# Designing a minibinder against GrpB

The target was glutamate-rich protein GrpB.

Target sequence: MVGLERGTVELEPHRPEWRREYETEVERIRGVTGDDGLAFEHVGSTAIPGIVAKPIIDVLVVVEDASHAARLVPVLEEHGYEYRPNDGVPDRTFLAKGPRANRTHYLSLTETGSDCYRESVLFRDFLREHPSVAAEYDRLKRELADEHGDDRPTYTRKKEPFIRRVLERASDERNP

Starting binder: QKMTEREKLEKFLERIIELYIKYDEPYDFLYEEFKKFLEKFPEKAEEYEKEFKEFAYSIELLEQL

In silico complex, binder last:
Amino acid sequence: MVGLERGTVELEPHRPEWRREYETEVERIRGVTGDDGLAFEHVGSTAIPGIVAKPIIDVLVVVEDASHAARLVPVLEEHGYEYRPNDGVPDRTFLAKGPRANRTHYLSLTETGSDCYRESVLFRDFLREHPSVAAEYDRLKRELADEHGDDRPTYTRKKEPFIRRVLERASDERNP
Amino acid sequence: QKMTEREKLEKFLERIIELYIKYDEPYDFLYEEFKKFLEKFPEKAEEYEKEFKEFAYSIELLEQL
Repeated sequence: MVGLERGTVELEPHRPEWRREYETEVERIRGVTGDDGLAFEHVGSTAIPGIVAKPIIDVLVVVEDASHAARLVPVLEEHGYEYRPNDGVPDRTFLAKGPRANRTHYLSLTETGSDCYRESVLFRDFLREHPSVAAEYDRLKRELADEHGDDRPTYTRKKEPFIRRVLERASDERNP
Repeated sequence: QKMTEREKLEKFLERIIELYIKYDEPYDFLYEEFKKFLEKFPEKAEEYEKEFKEFAYSIELLEQL
């Protein structure tokens, strides 16, 4: 049962409410951690107007170092988050909110120098600044979901060439 | 016709992404399975381990983007 929901592609048209849901969760995290100095980024496809996305809010939480992230984990676990250790991304501490079959938020606690931070922000910013490229990504995701809606692994892998080209173009514009 | 070493690696990584994405298998379990695969290719173990770690990172990034 759980594997079926994770194995399917469920995309929604962009909802302005996703930005508000991001902002609401940020304020909740500041409140429960008591750390008003935390910085946050809304990333992933829900942060990009005009494209379909899985309805899961992706949040980068900027921390000073891994020790800072480690101190936040127990507090976040008391407030609806599941810590996901050893998730294959060495530069972040990863938590998920909601039941495994229906996640609502992902948190990546990371430093601004990490690849995770840089690539997530770079991809988001490039698509926000290039609506025609965002429209290409929207079409690609819709086509892949139509073809591979019951095969999420294939959907995920076939996005890779587009995402790599965007990151290369975005990197070239920052460092000509 | 026998599969090349490269083809065996690619097929193994496809299985790993399925286990990870579809069945939510923990990274530690997937990494232990990968280490068993590496025992078949000791001369290239360092190269293939690097590919596995880059693969895992790419999958996580692609899932978020």

All structures and effects on binding were computed, and none has been tested experimentally.

## Contacts along the binder's helices

Trial 1 made the binder substitutions E60→K + Q64→F. E60 had formed a salt bridge with target R92, close to the acidic D87, and Q64 had rested against target D58. The modelled interaction was essentially unchanged, and the starting design was kept. The variant could not be placed reliably, so its contacts were unknown.

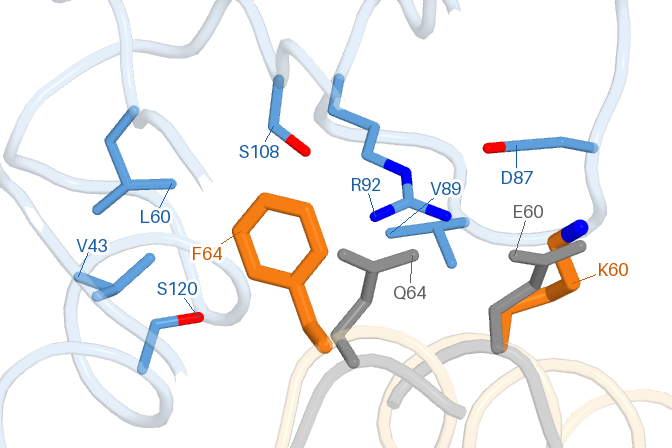
Binder E60→K + Q64→F near target V43, D87 and R92, with old side chains gray, new ones orange and target residues blue. In every panel, a dashed line is a polar contact in that particular model; some don't hold up in repeat predictions, and the text doesn't count them.

Trial 2 combined K22→W + L62→K. K22 had touched target G7, while L62 had nestled against target T156, E160 and I163. The modelled interaction weakened, and the pair was dropped. No dependable pose emerged. A charge beside the hydrophobic I163 may have been costly, though the bulky tryptophan could also have been responsible.

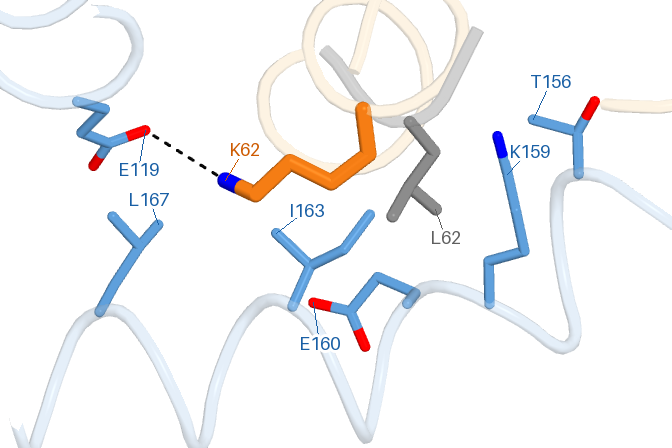
Binder L62→K beside target T156, K159, E160 and I163.

Trial 3 introduced I17→E + Y27→K. I17 had lain against target P153 and R157, and Y27 along target N86, D87 and G88. Predicted binding stayed about level, so the starting design remained. The variant's placement was too uncertain to show how the new charges were accommodated.

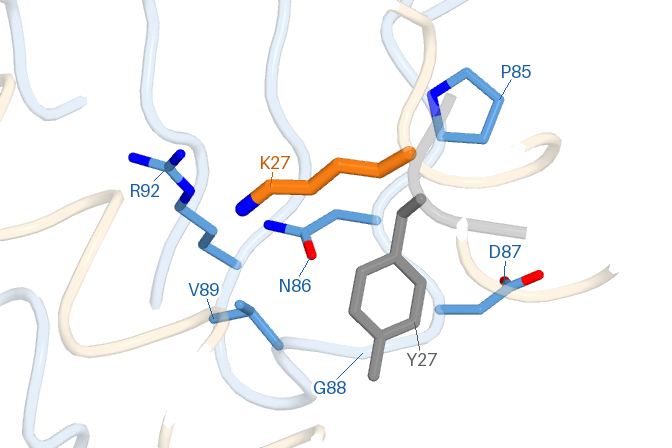
Binder Y27→K beside the target loop from P85 to V89.

Trial 4 made E14→D + D24→Y + Y57→F. E14 had grazed target R157, D24 had formed salt bridges with target R6, R84 and R100, and Y57 had hydrogen-bonded to target D115, C116 and E119. The result was a weaker modelled interaction, and the set was discarded. There was no reliable pose, but losing either the aspartate's charge or the tyrosine's hydroxyl was a plausible cause.

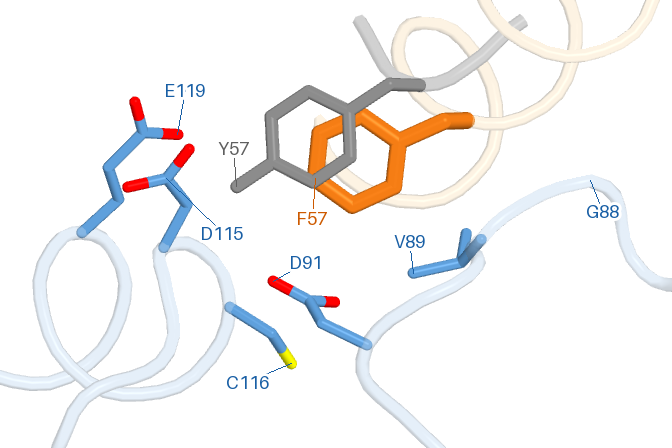
Binder Y57→F near target V89, D115, C116 and E119.

Trial 5 tested L65→G alone. This terminal leucine had contacted target F123 and I163, while its backbone hydrogen-bonded to target S45 and Y137. The modelled interaction became weaker, and leucine stayed. Although the new pose was uncertain, removing the side chain probably sacrificed packing and loosened the end of the chain.

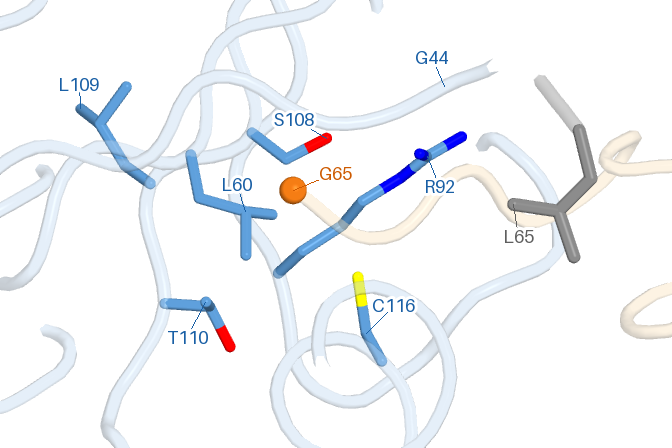
Binder L65→G, laid onto the earlier design's pose, with target G44, L60, R92 and S108.

## Around target P153 and the P85 to V89 loop

Trial 6 made E18→Y in the binder's first helix, where glutamate had only brushed target P153. The modelled interaction grew stronger, making this the best design so far. Y18 lay against P153 and hydrogen-bonded to target D151. Tyrosine probably suited this spot because its ring could cover the proline while its hydroxyl could donate a bond to an aspartate that glutamate would repel. Elsewhere, binder D24 gained a backbone hydrogen bond to target R84, and binder D28 lost its bond to target N86.

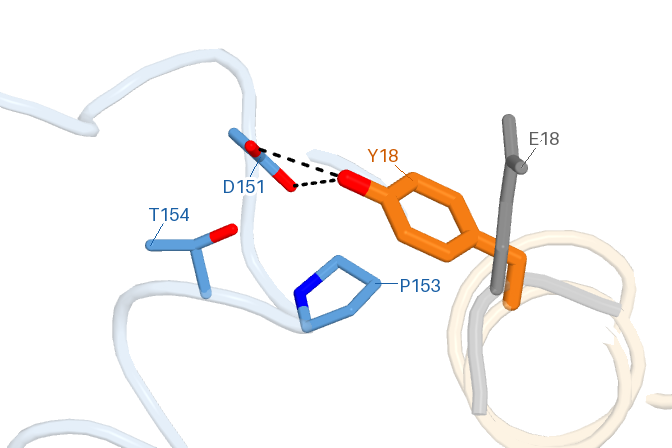
Binder E18→Y beside target D151, P153 and T154.

Trial 7 applied E60→A to the Y18 design, removing a side chain that had leaned on target R92 and paired with its charge. Predicted binding hardly moved, and E60 was retained. Alanine scarcely reached target V89 and R92, and binder Y57 lost contacts with target D115 and C116. Binder Q64 picked up a hydrogen bond to R92, which may have compensated.

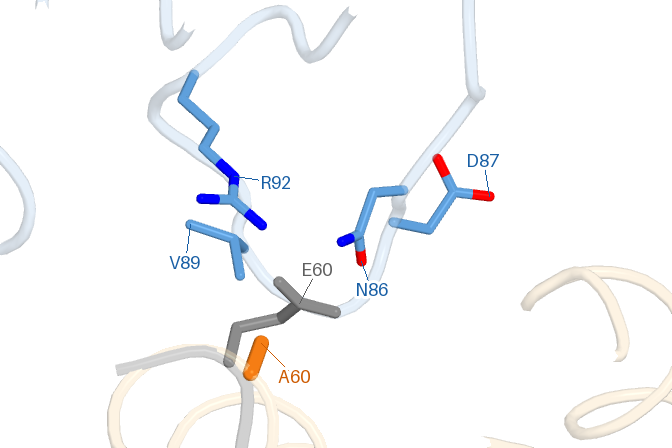
Binder E60→A near target D87, V89 and R92.

Trial 8 combined Y18→M + D28→E + E60→L. Y18 had engaged target D151 and P153, D28 had skimmed target P85 and N86, and E60 had paired with target R92. The modelled interaction lost strength, and none was kept. No trustworthy pose was available. Since position 60 had tolerated losing its charge, removal of the tyrosine was a reasonable suspect, though it was not isolated.

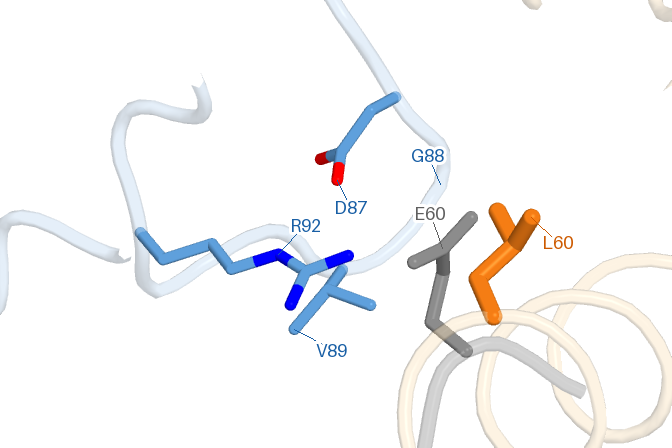
Binder E60→L near target D87, G88, V89 and R92.

Trial 9 introduced K22→Q + Y27→Q + S58→D. K22 had lightly touched the target's N-terminal stretch, Y27 had covered target N86 to G88, and S58 had hydrogen-bonded to target R164. Together they strengthened the modelled interaction and were carried forward. Q22 settled against target G7, while Q27 made a backbone-to-backbone hydrogen bond with target P85 and contacted N86 and V89. Binder D58 formed a salt bridge with R164, despite the nearby negative charge of target E160. Any of these could have supplied the gain.

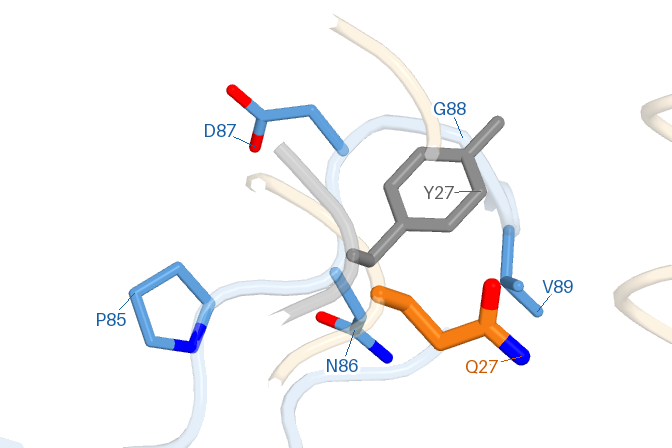
Binder Y27→Q alongside target P85, N86 and V89.

Trial 10 made E14→Q + I17→A + D28→P. E14 had grazed target R157, and I17 had rested on target P153 and R157. D28 had by then been hydrogen-bonding to the backbone of target P85 and D87. The modelled interaction came out weaker, so the trial 9 design stood. Q14 remained peripheral, A17 barely reached P153, and P28 touched P85 without those hydrogen bonds. Binder Q27 also lost its bond to P85. Alanine's small size and proline's lack of a backbone NH may have contributed in combination.

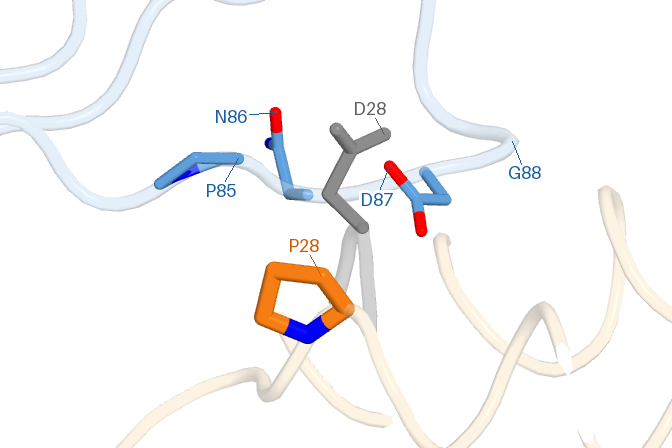
Binder D28→P beside target P85, N86 and D87.

## The binder's C-terminal end

Trial 11 paired A56→V + Q64→M. A56 had made slight contact with target V89, while Q64 had touched target D58 and hydrogen-bonded to target S120. A stronger modelled interaction made this the best design so far. V56 had no persistent target contact, whereas M64 gave up the S120 bond and lay against target V43 and D58. A flexible nonpolar side chain reaching V43 was a plausible explanation, although an indirect effect of V56 could not be excluded.

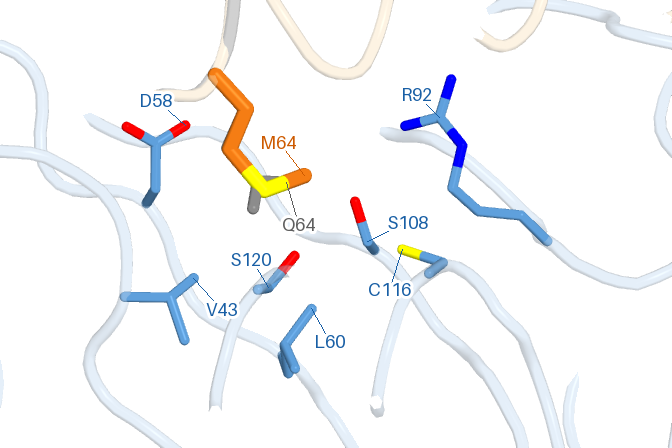
Binder Q64→M among target V43, D58, L60 and S120.

Trial 12 made Q27→Y + D58→N + L65→N in the binder. Q27 had engaged target P85 and N86, D58 had paired with target R164 close to E160, and L65 had contacted target F123 and I163. The modelled interaction strengthened, and all three were kept. Y27 preserved the P85 backbone bond and reached target V89. N58 hydrogen-bonded to both E160 and R164, probably relieving charge repulsion. N65 lost I163 but retained F123 and the backbone bonds to target S45 and Y137, adding another to K141. Binder M64 also gained a backbone bond with S45. The credit could not be assigned to any single substitution.

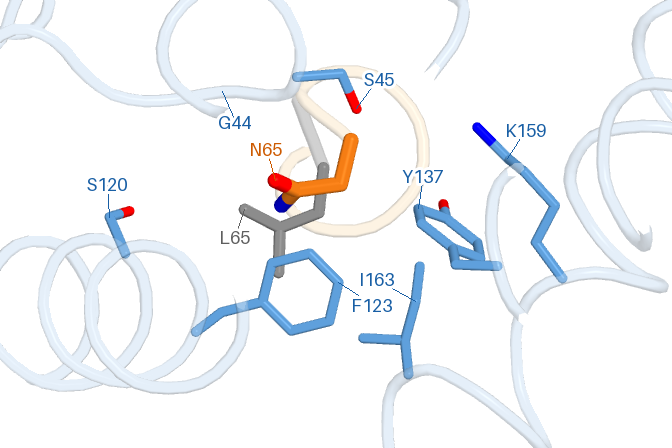
Binder L65→N near target S45, F123, Y137 and I163.

## Around target R6 and neighbouring arginines

Trial 13 combined I21→V + D28→P + N58→M. I21 had lain against target R152, P153 and T156, D28 had bonded to target P85 and D87, and N58 had bridged target E160 and R164. The modelled interaction held steady, and the set was not adopted. V21 no longer reached T156, while P28 and M58 touched P85 and the E160/R164 pair, respectively, without hydrogen bonds. New packing by binder V56 and E60 may have offset these losses.

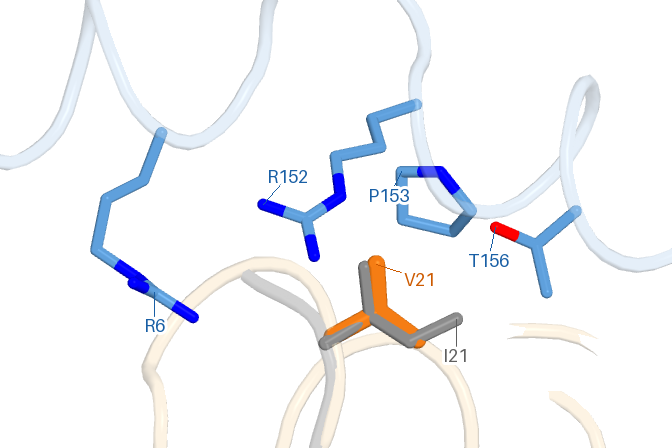
Binder I21→V near target R6, R152, P153 and T156.

Trial 14 isolated I21→V. Besides its side-chain contacts, I21 had made a backbone hydrogen bond to target R6. There was no appreciable change in predicted binding, and isoleucine stayed. Valine lost that bond and the contact with target T156 but still touched R152 and P153, suggesting that a smaller branched side chain sufficed.

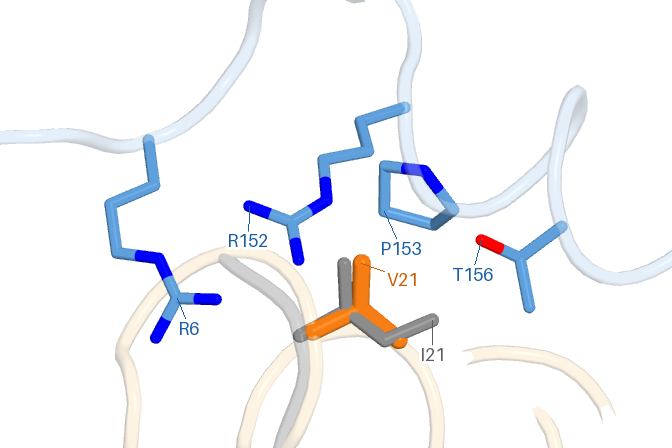
Binder I21→V with target R6, R152, P153 and T156 around it.

Trial 15 made D24→E + N58→M + E60→A. D24 had formed salt bridges with target R6, R84, R100 and R103, N58 had bonded to target E160 and R164, and E60 had paired with target R92. The modelled interaction became far weaker, and the variant was discarded. The binder shifted, E24 lost the salt bridges to R6 and R84, and binder Y18 lost its bond to target D151. M58 rested on E160 and R164, and A60 only grazed V89 and R92. Because E60→A and N58→M had each appeared in neutral trials, the likeliest cause was that glutamate was too long for the arginine cluster, though a combined effect remained possible.

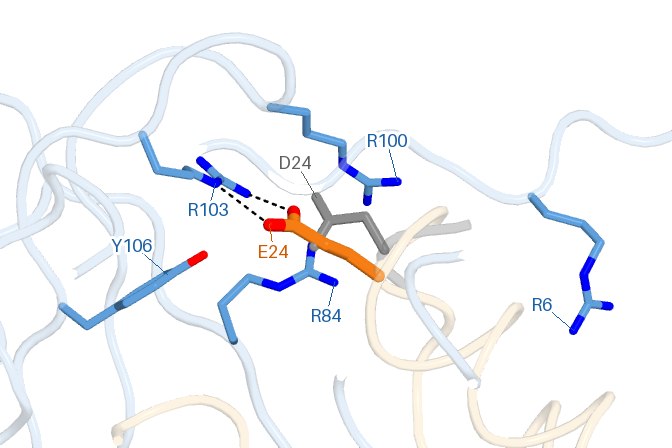
Binder D24→E among target R6, R84, R100 and R103.

## The whole interface

The best design overall came from trial 12, with a far stronger modelled interaction than the start and a confidently predicted interface. Its net substitutions were E18→Y + K22→Q + A56→V + S58→N + Q64→M + L65→N.

Final binder: QKMTEREKLEKFLERIIYLYIQYDEPYDFLYEEFKKFLEKFPEKAEEYEKEFKEFVYNIELLEMN

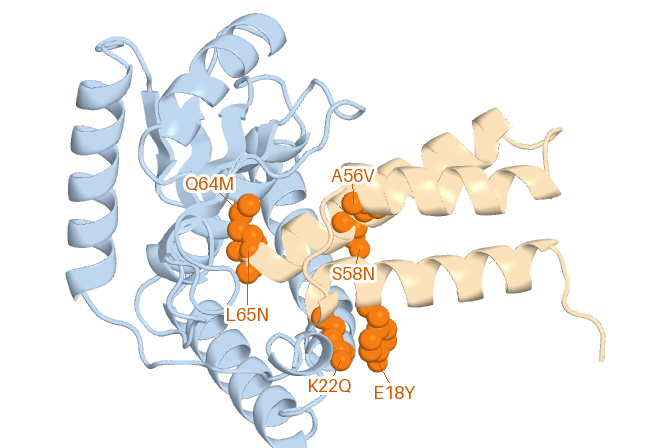
The final complex, with the target pale blue, the binder pale orange and side chains that differ from the start as orange spheres.

The predictions favored a binder with tyrosine at 18 against target D151 and P153, the only gain traced to a single substitution. They also pointed to a short acidic side chain at 24 within the target's arginine cluster, with isoleucine or valine at 21. Binder positions 27 and 28 held the target loop at P85 through backbone bonds, and either tyrosine or glutamine served at 27.

In the last helix, combined substitutions suggested a preference for tyrosine at 57, a neutral amide at 58 between target E160 and R164, leucine at 62 and methionine at 64. Position 65 accepted leucine or asparagine against target F123, and the salt bridge from position 60 appeared dispensable. The predictions disfavored glycine at 65 and, less certainly because other substitutions came with them, glutamate or tyrosine at 24, alanine at 17, methionine at 18, phenylalanine at 57 and lysine at 62.